The target was the antibiotic biosynthesis monooxygenase from Clostridia.

Target sequence: MIKIVAKNYVKADKVNDYIELAKKLVKATNDKDAGCLHYQLYQDATDPQVLTFLEEWESDEHLKQHMEAEHFKEMVPALSEFQEKPGELNIYQVVK

Starting antibody Fv, numbered sequentially along each chain: VH: EVQLVESGAEVKKPGSSVKVSCKASGDIIRNLVLSWVRQAPGQGLEWMGGILVLVDLKNYAQKFQGRVTITADESTSTAYMELSSLRSEDTAVYYCARIDKKNGGGNIFALGLDVWGQGTTVTVSS VL: QSALTQPASVSGSLGQSVTISCTGSSSDVPYIKFVSWYQQHPGKAPNLMIYDTARQSGVSNRFSGSKSGNTASLTISGLQAEDEADYYCSSSAGKEGGVFGGGTKLTVL

Structure prediction before any mutation:
């Protein structure tokens, strides 16, 4: 199981546009991507410009398939147009 | 604390291949996003390709597509770049470099390269 | 020819300011979304100075980055002798995850 925290810094005047498109990505991912255990958009409680995907994947292969999917390749570049700076990607595994 | 140590200089004949290694320490290689960048004598930096090691997701510059292979071996904490069908124009210093994982994401392999190997000189002659 | 165009050289006197441009020159980089700037002294590996517009830890506040549309800029104020080096911008280009500009040699007079 792989956990992902994908943090995004969205332009102040684009927050609503980002959320609207990101919800479509969330729906497509949950509907189409095998091994998706959790995929949801969250907004920082104190900074509305910080939008974060919290994700859980069954395996590395499922995550790879998600990143190769047409909806990912179409929507992630489109979402990047609303960012004011590059995002942060943190990848975690269960501590054993 | 991450360090990248590359393999030693190589002298190769045209038509052969070279495989440069990049050993990571200070973090496990599975957590790294690595790029390979070369520089011919007196020339600029040239991005060759990169790998998101966790999912073995590779991206190659179009110029090198079909000649370059980038891999990683988690058991030895070592990444590799193999360049085939060598020509004299492939004479260069070959660098491995990592993106800080807090700066990484998506299909971006030349932004945020904050730790570099020392470079491997590859000479293609005769 | 790189998809990112930099001037081949720039020069400035000690204590002055210079600006190095980085311009997308093809359909593959019609708009610079994100940029990085690297400094390289002779015989050394490149050193990351600016990530997008943010200075890296340990980098002097004499270095600043900005971007607008199809152009990114690195400005170096209060030029010092050690600033004499090659400077590269980087971004992404179409389907490729990385591209470097052609590089700019800064000469400090």
């Amino acid at each position: 199981m792989i956990k992902i925290v994908a943090k995004n810094y969205v332009k102040a005047d684009k927050v609503n546009d980002y959320i609207e498109l990101a919800k479509k990505l969330v729906k497509a991912t949950n509907d189409k991507d095998a091994g998706c255990l959790h995929y949801q958009l969250y907004q920082d409680a104190t900074d509305p410009q910080v939008l974060t995907f919290l994700e859980e994947w069954e395996s590395d292969e499922h995550l790879k398939q998600h990143m190769e999917a047409e909806h990912f390749k179409e929507m992630v570049p489109a979402l990047s147009e609303f960012q004011e700076k590059p995002g942060e990607l943190n990848i975690y595994q269960v501590v054993k | 604390e991450v360090q990248l140590v590359e393999s030693g200089a190589e002298v190769k004949k045209p038509g052969s291949s070279v495989k440069v290694s990049c050993k990571a320490s200070g973090d496990i290689i599975r957590n790294l996003v690595l790029s390979w960048v070369r520089q011919a004598p007196g020339q600029g930096l040239e991005w060759m390709g990169g790998i998101l090691v966790l999912v073995d997701l590779k991206n190659y510059a179009q110029k090198f597509q079909g000649r370059v292979t980038i891999t990683a071996d988690e058991s030895t904490s070592t990444a590799y770049m193999e360049l085939s069908s060598l020509r004299s124009e492939d004479t260069a210093v070959y660098y491995c470099a990592r993106i800080d994982k807090k700066n990484g994401g998506g299909n971006i392999f030349a932004l945020g390269l904050d730790v570099w190997g020392q470079g491997t000189t590859v000479t293609v002659s005769s | 020819q790189s998809a990112l165009t930099q001037p081949a050289s720039v020069s400035g006197s000690l204590g002055q300011s210079v600006t190095i441009s980085c311009t997308g020159s093809s359909s593959d980089v019609p708009y610079i979304k994100f940029v990085s700037w690297y400094q390289q002294h002779p015989g050394k590996a490149p050193n990351l100075m600016i990530y997008d517009t943010a200075r890296q830890s340990g980098v002097s506040n004499r270095f600043s980055g900005s971007k607008s549309g199809n152009t990114a800029s690195l400005t170096i104020s209060g030029l010092q002798a050690e600033d004499e080096a090659d400077y590269y911008c980087s971004s992404s280009a179409g389907k490729e995850g990385g591209v470097f500009g052609g590089g700019t040699k800064l000469t400090v007079l």

Every structure and outcome here was predicted by computation, and none came from a measurement.

The first step, light-chain K33Q in CDR-L1, was predicted to be harmless but brought no gain, so the starting design remained the baseline. The lysine had hydrogen-bonded to target Ser80 and formed a salt bridge with neighboring Glu81. Glutamine lost the Glu81 contact, resting against Ser80 and bonding to its backbone, while heavy-chain Gly104 gained a backbone bond with target Gly87. The salt bridge appeared dispensable.

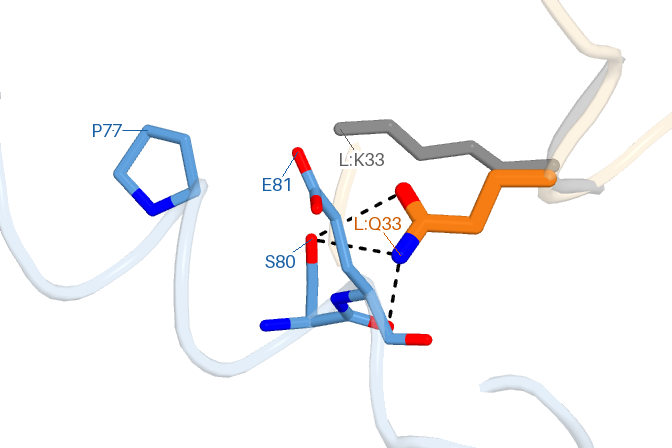
Light-chain K33Q, with the old side chain in gray, the new one in orange, and target Pro77, Ser80 and Glu81 in blue. Only one of the repeated predictions is pictured each time, with dashes for its possible hydrogen bonds; a bond that most other predictions lack is treated as absent in the text.

Light-chain D52G, in CDR-L2, was predicted to destabilize the complex severely and was dropped. The aspartate had lain against Pro86 in a target loop. The glycine variant could not be placed reliably, so the cause remained uncertain, although removing a side chain can both sacrifice packing and loosen the backbone.

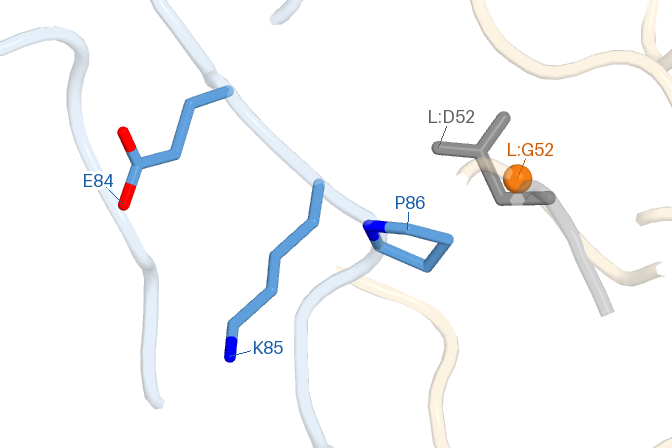
Light-chain D52G beside target Glu84, Lys85 and Pro86.

Heavy-chain K102L, in CDR-H3, was predicted to stabilize the complex and became the baseline. Lysine had only grazed target Gly87, Glu88 and Leu89. Leucine packed against Leu89 and Ile91 on a target strand and made a backbone-to-backbone hydrogen bond with Leu89. A nonpolar side chain probably suited this hydrophobic patch better than a charged one. Elsewhere, heavy-chain Asp56, Leu57 and Asn103 gained contacts with target Lys64, Glu68 and Pro86, respectively.

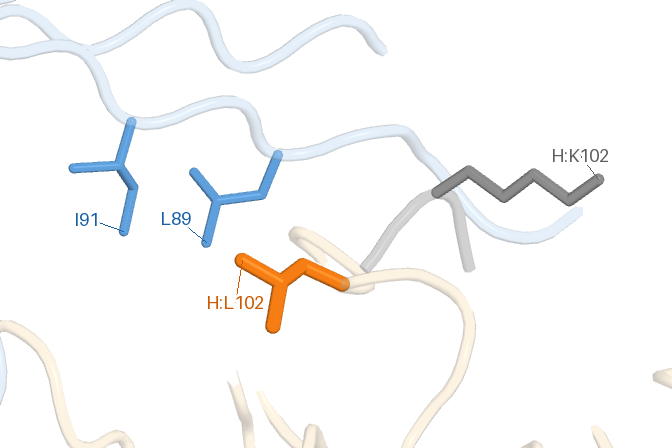
Heavy-chain K102L near target Leu89 and Ile91, with the old binder laid onto the new pose.

In the same loop, heavy-chain G106T was predicted to be tolerated without benefit, and the baseline kept its glycine. That residue had scarcely reached target Val76, whereas threonine leaned on target Phe72. An added contact was evidently not enough to improve the design.

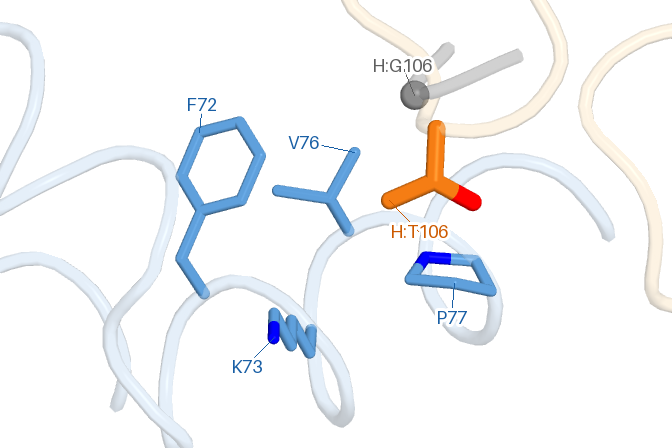
Heavy-chain G106T with target Phe72, Lys73, Val76 and Pro77.

The next mutation, heavy-chain G104S, was predicted to be advantageous and was carried forward. In the baseline, this CDR-H3 glycine only brushed target Val76 and Leu89. Serine settled against target Ala6, Gly87 and Leu89, hydrogen-bonding to Asn8 and to the backbones of Lys7 and Glu88. Its small, hydroxyl-bearing side chain seemed well suited to linking these two stretches of the target.

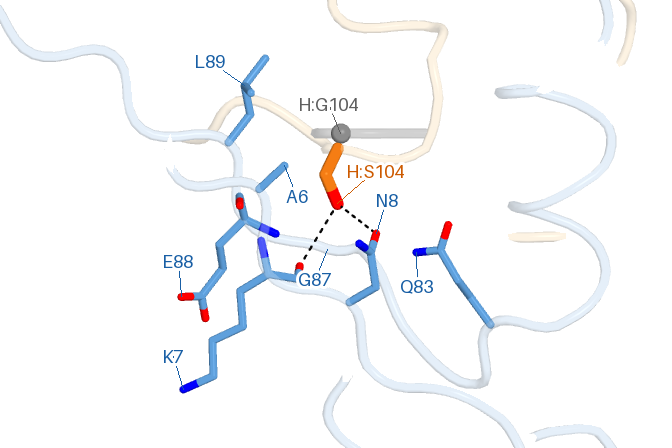
Heavy-chain G104S among target Ala6, Lys7, Asn8, Gly87, Glu88 and Leu89.

At the same position, heavy-chain S104I was predicted to be damaging, so serine stayed. Isoleucine still touched target Ala6 and Leu89 but made none of the serine's hydrogen bonds. Heavy-chain Leu57 also lost contact with target Glu68, and heavy-chain Asn103 lost its bond to the target Gly87 backbone. Taken with glycine, this suggested that the site rewarded a compact polar group more than simple filling.

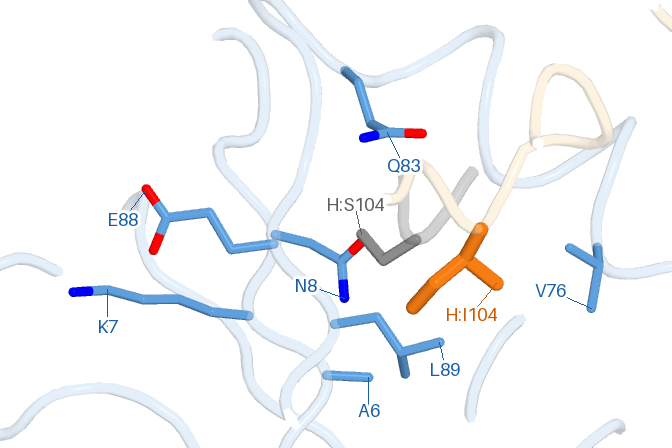
Heavy-chain S104I among target Ala6, Lys7, Asn8, Glu88 and Leu89.

Light-chain F34M, in CDR-L1, was predicted to be harmful and was set aside. The phenylalanine had spanned Gln83, Lys85 and Pro86 in the target loop, but methionine reached only Pro86. A flexible hydrophobic chain apparently could not replace the broad face of the ring.

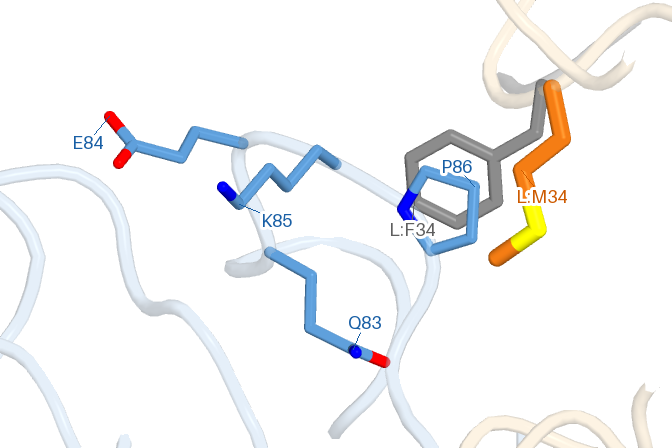
Light-chain F34M against the target loop from Gln83 to Pro86.

Light-chain F34V was predicted to be very damaging, and the baseline again kept phenylalanine. Valine likewise held target Pro86 while losing Gln83 and Lys85, presumably for lack of reach. The effects extended across the interface: heavy-chain Leu52, Leu57 and Asn103 lost interactions with target Met67, Glu68 and Gly87, respectively, although heavy-chain Leu54 gained one with target Gln93.

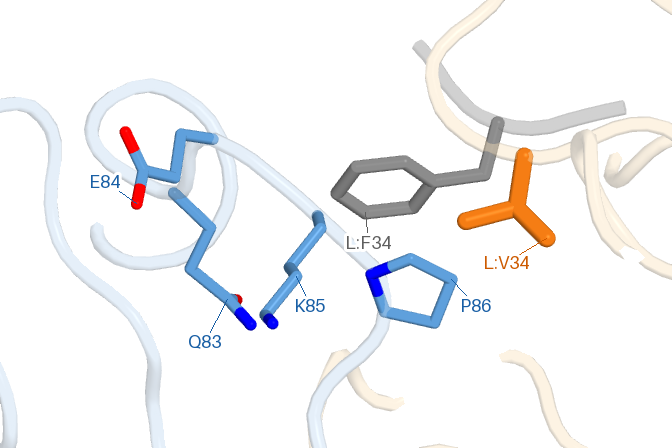
Light-chain F34V with target Gln83, Glu84, Lys85 and Pro86.

In CDR-H2, heavy-chain D56Y was predicted to destabilize the complex greatly and was discarded. Aspartate had formed a salt bridge with Lys64 on a target helix, whereas tyrosine found no lasting partner. In CDR-H3, Asn103 lost its bond to target Gly87, and Ser104 lost its contacts with target Ala6 and Lys7. The missing negative charge was a likely cause, though the added bulk may have contributed.

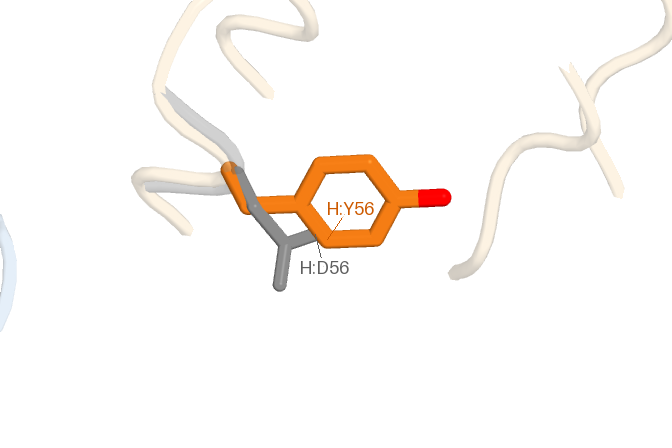
Heavy-chain D56Y, with the old binder laid onto the new pose and no target residue near enough to draw.

One residue away, heavy-chain V55I was predicted to be helpful and entered the baseline. Isoleucine lay against the same helical target residues as valine had, Asp60, Leu63 and Lys64, while heavy-chain Leu52 lost contact with target Met67. The contacts did not explain the gain; the extra methylene may simply have fitted the surface more closely.

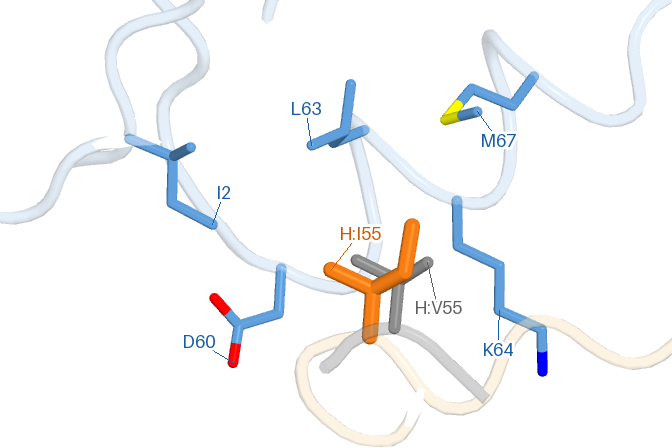
Heavy-chain V55I near target Ile2, Asp60, Leu63, Lys64 and Met67.

Repeated on this baseline, light-chain F34V was predicted to be harmful and was not kept. Once more, the ring's contacts with target Gln83, Lys85 and Pro86 shrank to Pro86 alone. Heavy-chain Ser104 gained a hydrogen bond to target Gln83 but lost its packing against Leu89, and heavy-chain Asn103 lost its bond to target Gly87. The penalty was smaller than before, yet both backgrounds favored the ring.

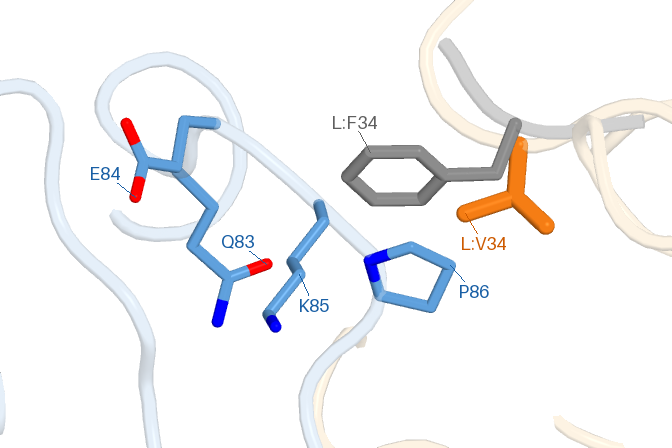
Light-chain F34V beside the target loop from Gln83 to Pro86.

Light-chain Y31R, in CDR-L1, was predicted to be neutral, leaving the baseline unchanged. Tyrosine had packed against target Glu81 and hydrogen-bonded to it, and arginine substituted a salt bridge. Meanwhile, heavy-chain Asn103 and Ser104 lost their bonds to the target backbone at Gly87 and Glu88, and Ser104 lost contact with target Leu89. The new charge pair may have offset those losses.

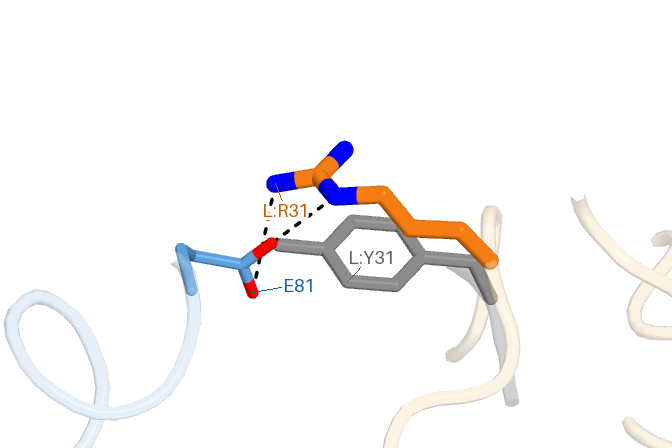
Light-chain Y31R next to target Glu81.

The following step, light-chain K33L, was predicted to be tolerated but no better, and was not adopted. Lysine had rested against target Ser80 and Glu81 and bonded to both backbones. Leucine retained only the packing against Glu81, and heavy-chain Ser104 lost its bond to target Glu88. As with glutamine, the lysine's particular interactions seemed to matter little.

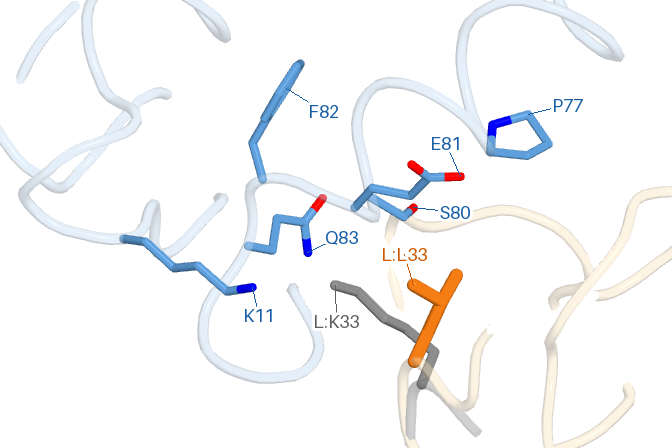
Light-chain K33L with target Lys11, Pro77 and Ser80 through Gln83.

Back in CDR-H3, heavy-chain L102Y was predicted to destabilize the complex, so leucine stayed. Tyrosine still packed against target Leu89 but lacked the leucine's backbone hydrogen bond to it, and light-chain Tyr31 lost its packing against target Glu81. The larger ring may have sat awkwardly against the strand.

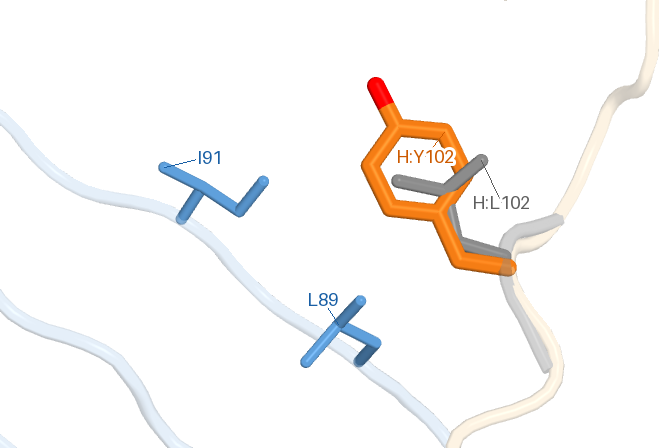
Heavy-chain L102Y beside target Leu89 and Ile91.

Heavy-chain L102W was predicted to be damaging and was rejected. Tryptophan preserved both the packing and the backbone bond with target Leu89, so loss of that bond could not explain both aromatic results. Here heavy-chain Asn103 lost its bond to target Gly87 and heavy-chain Ser104 lost its contacts with target Ala6 and Lys7, although light-chain Phe34 gained one with target Ser80. Excess bulk disturbing the fit of CDR-H3 was a plausible shared cause.

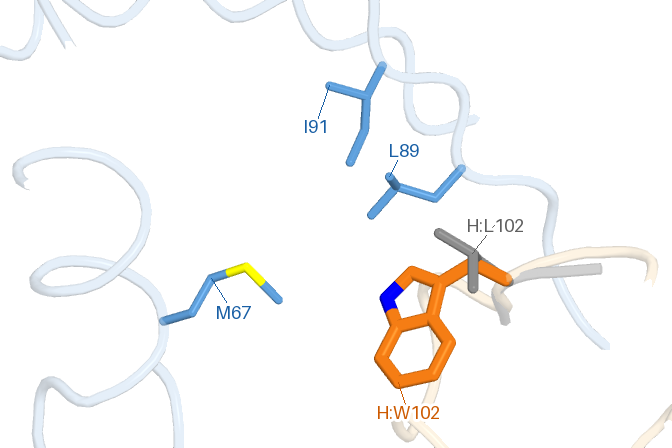
Heavy-chain L102W near target Met67, Leu89 and Ile91.

The best design in the series carried heavy-chain V55I+K102L+G104S. Together these mutations were predicted to stabilize the complex greatly relative to the start, and the interface was modelled with confidence.

Final sequence: VH: EVQLVESGAEVKKPGSSVKVSCKASGDIIRNLVLSWVRQAPGQGLEWMGGILVLIDLKNYAQKFQGRVTITADESTSTAYMELSSLRSEDTAVYYCARIDKLNSGGNIFALGLDVWGQGTTVTVSS VL: QSALTQPASVSGSLGQSVTISCTGSSSDVPYIKFVSWYQQHPGKAPNLMIYDTARQSGVSNRFSGSKSGNTASLTISGLQAEDEADYYCSSSAGKEGGVFGGGTKLTVL

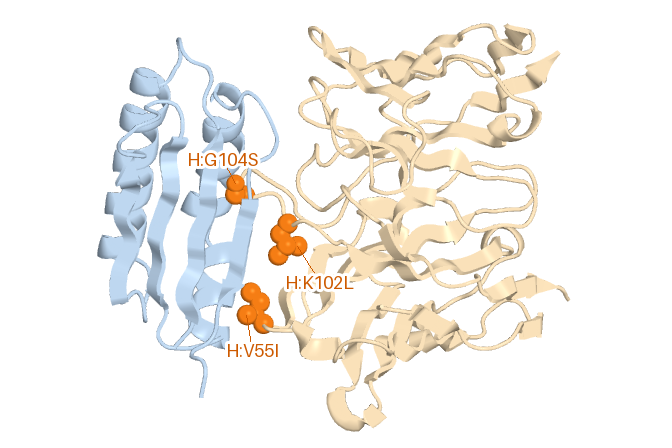
The whole final complex, with the target in pale blue, the binder in pale orange and the side chains that differ from the start as orange spheres.

Overall, the predictions favored a binder that held three parts of this target. Along the strands, they preferred an aliphatic leucine at heavy-chain 102, against target Leu89, and a small hydrogen-bonding serine at heavy-chain 104, reaching target Lys7, Asn8 and Glu88. On the helix, they preferred isoleucine over valine at heavy-chain 55 and an acidic aspartate at heavy-chain 56, paired with target Lys64. At the loop around target Pro86, they favored the aromatic ring of light-chain Phe34 and the side chain of light-chain Asp52.

Light-chain positions 31 and 33, near target Glu81, accepted the alternatives tried without gain. The choices to avoid, by these predictions, were lysine or a large aromatic at heavy-chain 102, glycine or isoleucine at heavy-chain 104, tyrosine at heavy-chain 56, glycine at light-chain 52, and smaller, nonaromatic side chains at light-chain 34.